The starting design is a nanobody modelled against a bacterial pyridoxamine 5'-phosphate oxidase-related FMN-binding protein, with all three CDR loops touching it. Every structure and binding effect here is computed, and none comes from experiment.

Target: MNEVLEFLKNCKVFFVATAEQGKPKVRPFSFVMMHEEKLYFVTGNQKPFFKQIQANPEIEICGTSQKMEWIRLSGKAVPDSRLEIKQRAFEELPFLKNNYKSVENPVMECFYLGEAKADFCKIDGSSKTVVL

Starting nanobody: QVQLVESGGGLVQPGGSLRLSCAASGFTFSVYVMNWYRQVPGQGLEWVTSIDLDGSTYYADSVKGRFTVSRDNPKSTVSLQMNSLKPEDTGVYYCMAILMSRGTDKHWGQGTQVTVSS

Predicted starting complex, target first:
Amino acid sequence: MNEVLEFLKNCKVFFVATAEQGKPKVRPFSFVMMHEEKLYFVTGNQKPFFKQIQANPEIEICGTSQKMEWIRLSGKAVPDSRLEIKQRAFEELPFLKNNYKSVENPVMECFYLGEAKADFCKIDGSSKTVVL
Amino acid sequence: QVQLVESGGGLVQPGGSLRLSCAASGFTFSVYVMNWYRQVPGQGLEWVTSIDLDGSTYYADSVKGRFTVSRDNPKSTVSLQMNSLKPEDTGVYYCMAILMSRGTDKHWGQGTQVTVSS
């Protein structure tokens, strides 16, 4: 679990893929945190991403290390926007308060990755799978 | 070498407009959240606006509706259009880049002076 978190943080940016009516959509993310042994992410509910995961929660995340290694992290996006999760996000990265102001902002949505599987891939074709 | 260079500051009358620009070099611009901060005389450093990797924008309440931030990743620039300027907007405006994956990687420009006065 810490291995996945550290890999994503070291990517600086990672890309999250969703489905929209059978078509792939992808966008950059950069924030991730661990809470209660789950990987949590933050988004705004005004974004197409949030509507896409509500309609189909299946996502895949790809991030590349500086060593030309990459992660494929698949699972289901599970919304969990309890005030304590939002507060934990602000503690992890106080800068998020510029975006969302307070934990009571209904625009701020948090989600974790459920049923998660991580593949750590190397350029030589080898890989390592971790079920989360 | 990381560099952020602001330009476009100056003197303007209340109700006027200015456009600030920030040119970045020495880092991968597209993976950073870009920001404008200002130092208002007699006050601390104040966050003004941010523009995220996906183009989403965020504004302090004091500037919302009057200021517009934009970014041009191919040119490694971030811009701030400031309309309906007020004397309270007077200050030194700084460009700031932050990498949100860890929150500790911040880069600051040298600042550009904006003065709103009759």

Numbering runs sequentially along each chain. The binder's Val33, Asn35, Met96, Ile98 and Met100 gather around target Phe95, while its Val31 and Leu53 rest against target Val13. Salt bridges join binder Asp54 to target Lys47, and binder Arg102 to target Glu6. All mutations are made in the best nanobody so far, called the template.

## Mutant 1

What follows from changing Ser50 to Gln and Asp54 to Met?

Prediction: The modelled interface deteriorates sharply, and the template stays. Ser50 only grazes target Phe95, but Asp54 pairs with target Lys47. The mutant cannot be placed reliably, perhaps because methionine lacks the charge or glutamine needs more room.

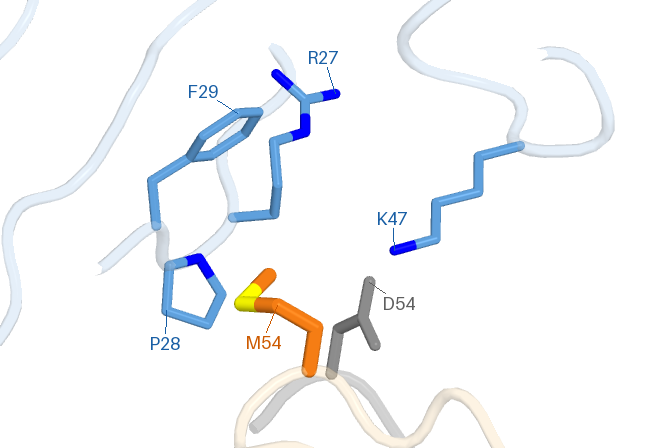
Asp54 to Met overlaid on the template pose, with the old side chain gray, the new orange, and target residues, including Lys47, blue. In every panel, a dashed line is a polar contact in that particular model; the description keeps to bonds found in a majority of the models.

## Mutant 2

How do Ser50 to Asp and Ile98 to Leu fare?

Prediction: They are predicted to improve binding, and both enter the template. Asp50 sits against target Phe95, which serine hardly reaches, and Leu98 keeps isoleucine's contact with that ring. A closer fit may explain the gain, though neither mutation is isolated.

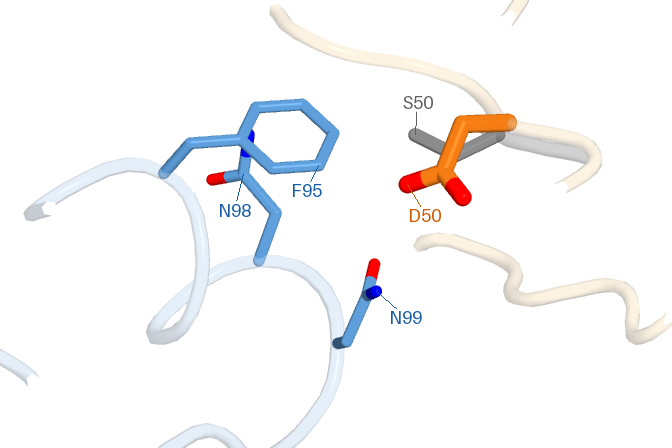
Ser50 to Asp beside target Phe95, Asn98 and Asn99.

## Mutant 3

What about Asn35 to Val with Tyr58 to Ser?

Prediction: The pair is computed to be strongly unfavorable and is dropped. Position 35 still touches target Phe95, while Ser58 trades aromatic packing against target Asn99 for a hydrogen bond. Losses elsewhere may matter: binder Leu53 leaves target Pro28, and binder Tyr59 loses its backbone hydrogen bond to target Lys101.

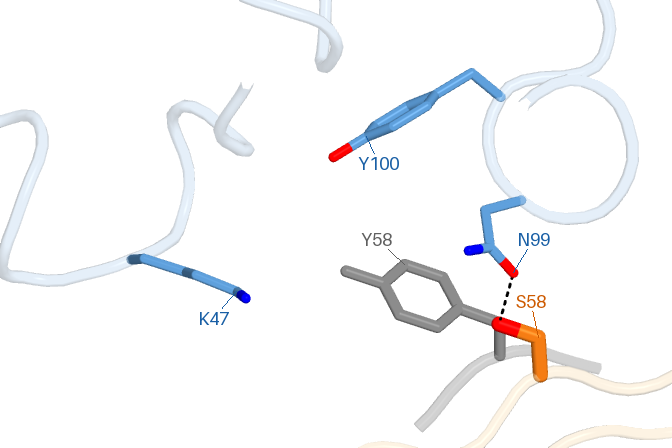
Tyr58 to Ser near target Lys47, Asn99 and Tyr100.

## Mutant 4

How does CDR3 respond to Leu98 to Tyr and Leu99 to Asp?

Prediction: These mutations are predicted to impair binding greatly and are discarded. The leucines touch target Phe95 and Lys12, respectively, whereas the mutant has no dependable pose. Aspartate could attract lysine, but may suit its hydrocarbon stem less well than leucine does.

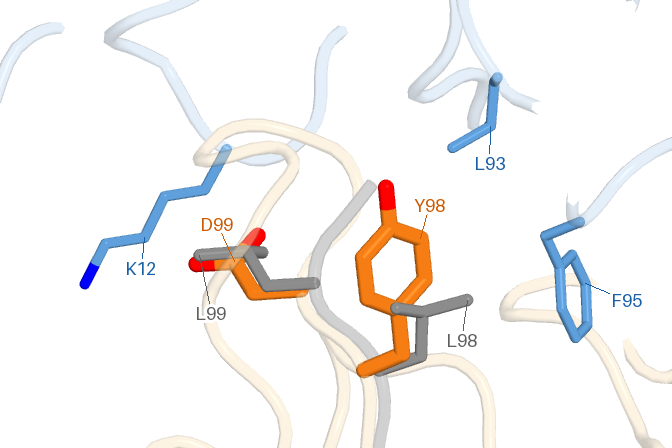
Leu98 to Tyr and Leu99 to Asp overlaid on the template pose, near target Lys12, Leu93 and Phe95.

## Mutant 5

What do Tyr58 to Phe and Leu99 to Ile do?

Prediction: The modelled interface deteriorates, so the template stands. Phe58 retains target Asn99 and adds target Tyr100, while Ile99 still meets target Lys12. These contacts do not explain the decline.

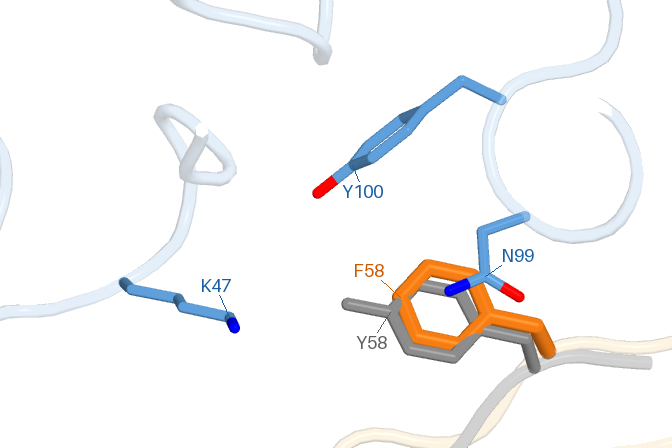
Tyr58 to Phe with target Lys47, Asn99 and Tyr100.

## Mutant 6

What happens with Leu99 to Trp alone?

Prediction: It is computed to be highly unfavorable and is not kept. Leucine lies against target Lys12, but with tryptophan no convincing complex emerges. The double ring is probably too bulky here.

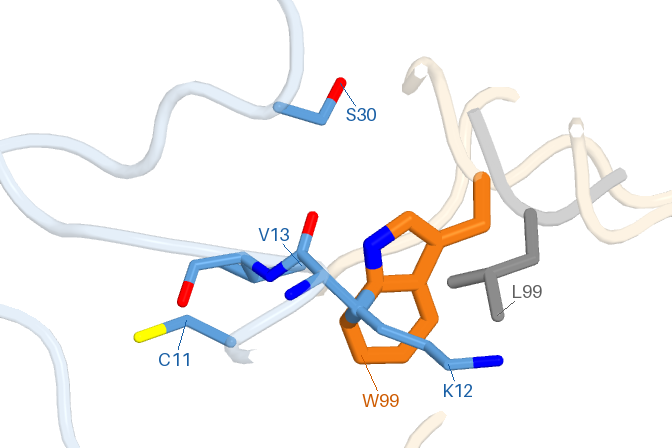
Leu99 to Trp near target Lys12, Val13 and Ser30.

## Mutant 7

What is the effect of Tyr58 to Gln plus Arg102 to Asp?

Prediction: The pair is predicted to impair binding severely and is set aside. In the template, Tyr58 touches target Asn99, and Arg102 bridges to target Glu6 while leaning on target Lys9. The mutant's placement is uncertain; ring loss or repulsion from Glu6 could contribute.

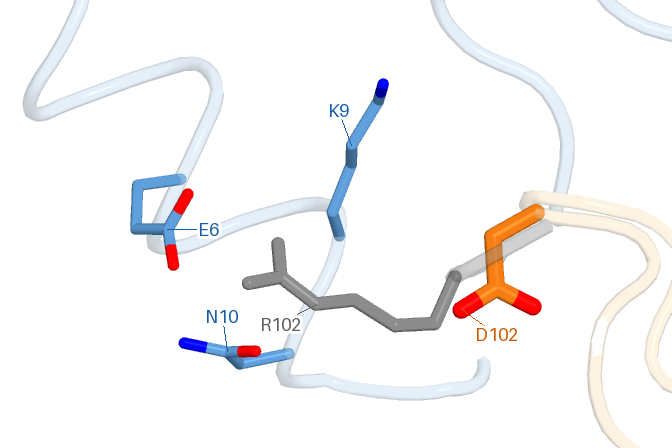
Arg102 to Asp overlaid on the template pose, near target Glu6, Lys9 and Asn10.

## Mutant 8

How does Asn35 to Val fare alongside Arg102 to Asn?

Prediction: The modelled interface improves, and both mutations join the template. Val35 keeps the contact with target Phe95, binder Trp47 now reaches that ring, and binder Met100 gains target Leu96. Asn102 has no stable partner, so the salt bridge to target Glu6 disappears, as does binder Ser101's hydrogen bond to the backbone of target Lys9. Better nonpolar packing may outweigh these losses. The result also points to Ser58 as the likelier problem in mutant 3.

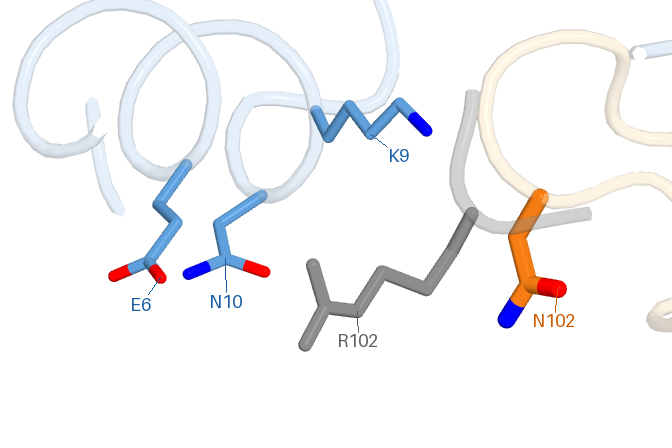
Arg102 to Asn with target Glu6, Lys9 and Asn10.

## Mutant 9

What comes of Ser56 to Gln and Met100 to Phe?

Prediction: Computed binding is essentially unchanged, and the template stays. Gln56 exchanges a hydrogen bond to target Lys47 for packing against it and neighboring Gln46. Phe100 adds target Ser30 and Phe95 to methionine's partners, Leu93 and Leu96. Gains and losses may cancel.

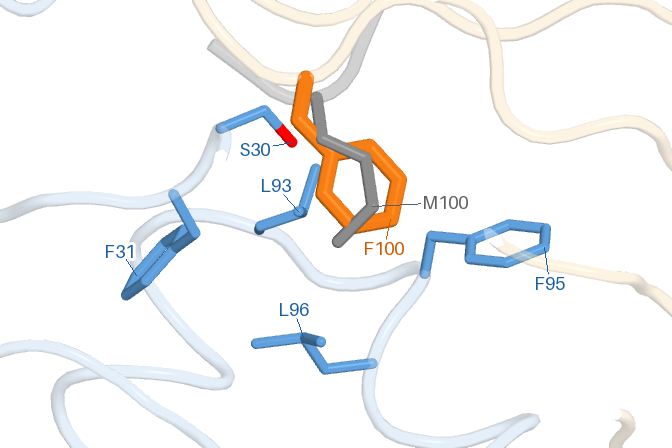
Met100 to Phe among target Ser30, Leu93, Phe95 and Leu96.

## Mutant 10

What does Val31 to Tyr do in CDR1?

Prediction: It is computed to be favorable and is carried forward. Tyrosine preserves valine's contact with target Val13 and extends to target Lys12. Its ring plausibly offers a broad surface for the lysine's hydrocarbon stem.

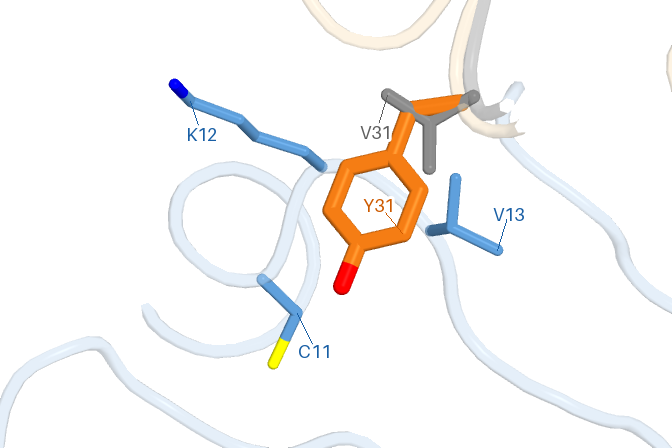
Val31 to Tyr beside target Cys11, Lys12 and Val13.

## Mutant 11

What about Val33 to Leu with Tyr58 to Leu?

Prediction: The modelled interface deteriorates markedly, and neither is kept. The leucines retain their respective target partners, Phe95 and Asn99, but surrounding contacts shift. Gains include a salt bridge from binder Asp52 to target Lys47, while binder Tyr59, Met100 and Ser101 lose target Lys101, Leu96 and Lys12, respectively. The nanobody may be seated less well.

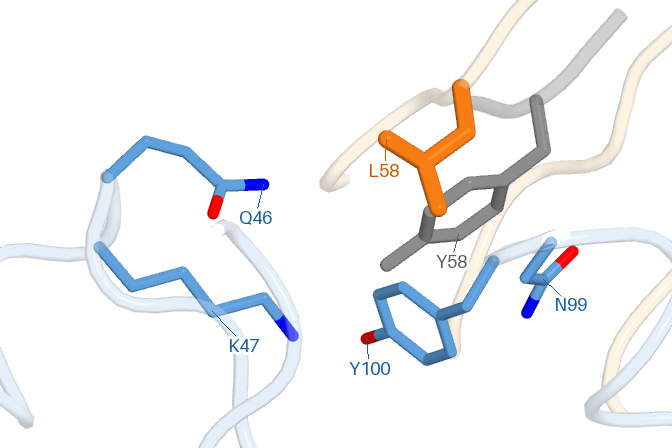
Tyr58 to Leu near target Lys47, Asn99 and Tyr100.

## Mutant 12

How does CDR2 respond to Leu53 to Tyr?

Prediction: The mutation is predicted to impair binding greatly and is dropped. Tyr53 keeps target Pro28, adds Phe29 and hydrogen-bonds to the Ser30 backbone, but leaves Val13. Despite new salt bridges elsewhere, binder Val33 and Trp47 lose target Phe95, and binder Tyr59 loses target Lys101. The larger ring may displace the hydrophobic core of the interface.

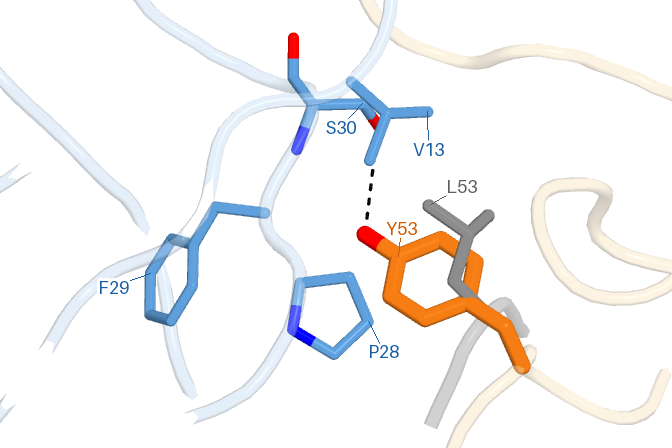
Leu53 to Tyr with target Val13, Pro28, Phe29 and Ser30.

## Mutant 13

What follows from Tyr58 to Gln and Leu99 to Phe?

Prediction: The combination is computed to be very unfavorable, leaving the template in place. The original residues touch target Asn99 and Lys12, and the mutant finds no trustworthy pose. Either mutation could be responsible, given earlier setbacks involving both positions.

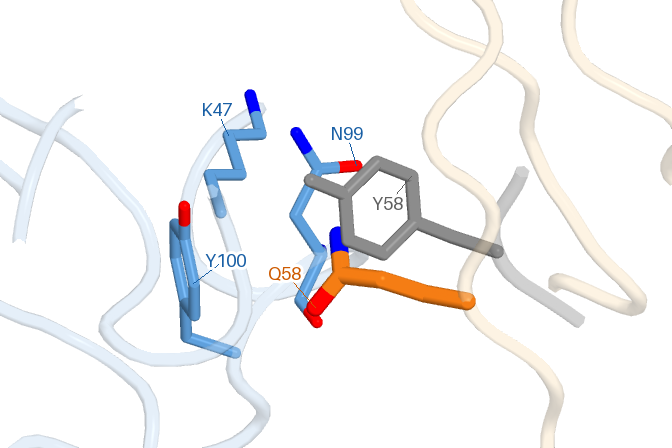
Tyr58 to Gln near target Lys47, Asn99 and Tyr100.

## Mutant 14

What is the effect of Leu98 to Phe?

Prediction: It is computed to be roughly neutral, and Leu98 remains. Phenylalanine keeps target Phe95 and adds target Leu93, but binder Trp47 loses Phe95, possibly offsetting the gain.

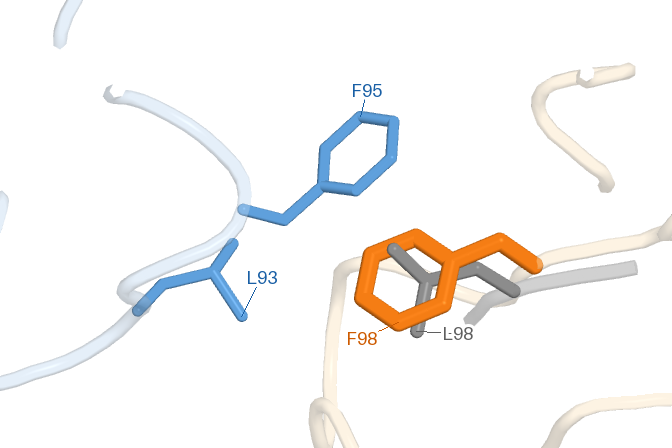
Leu98 to Phe beside target Leu93 and Phe95.

## Mutant 15

What happens with Ser101 to Glu?

Prediction: The modelled interface deteriorates severely, so serine stays. Ser101 touches target Lys12 and forms a backbone hydrogen bond to target Ser30. No reliable pose emerges with glutamate, whose longer, charged side chain may not fit despite the nearby lysine.

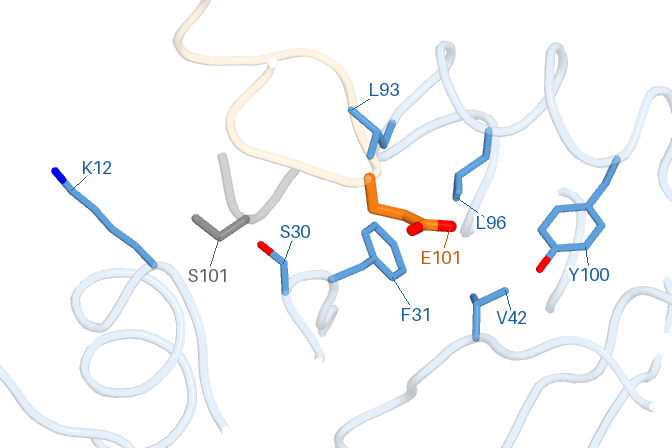
Ser101 to Glu overlaid on the template pose, near target Lys12, Ser30, Phe31 and Leu96.

## What the target wants

The best design combines Val31 to Tyr, Asn35 to Val, Ser50 to Asp, Ile98 to Leu and Arg102 to Asn. Its interface is confidently modelled, and it is predicted to bind far better than the start.

Final nanobody: QVQLVESGGGLVQPGGSLRLSCAASGFTFSYYVMVWYRQVPGQGLEWVTDIDLDGSTYYADSVKGRFTVSRDNPKSTVSLQMNSLKPEDTGVYYCMALLMSNGTDKHWGQGTQVTVSS

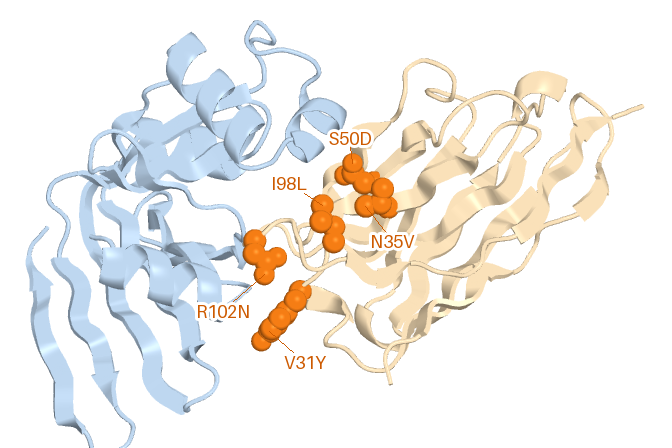
The final complex, with the target pale blue, the binder pale orange and the mutated side chains as orange spheres.

The predictions favor a mostly nonpolar enclosure for target Phe95, built from binder Val33, Val35, Trp47, Asp50 and Leu98, with Met100 covering target Leu93 and Leu96. Around target Lys12 and Val13, they favor tyrosine at binder position 31, leucines at 53 and 99, and a small serine at 101. They also support keeping binder Asp54 and Ser56 as polar partners for target Lys47, Tyr58 against target Asn99, and Tyr59's backbone bond to target Lys101. The salt bridge to target Glu6 appears dispensable.

The predictions disfavor large aromatics at binder positions 53 and 99, and glutamate at 101. Every mutant replacing Tyr58 also fares worse, although each carries a second mutation. Added contacts do not ensure better predicted binding, especially when established ones are lost.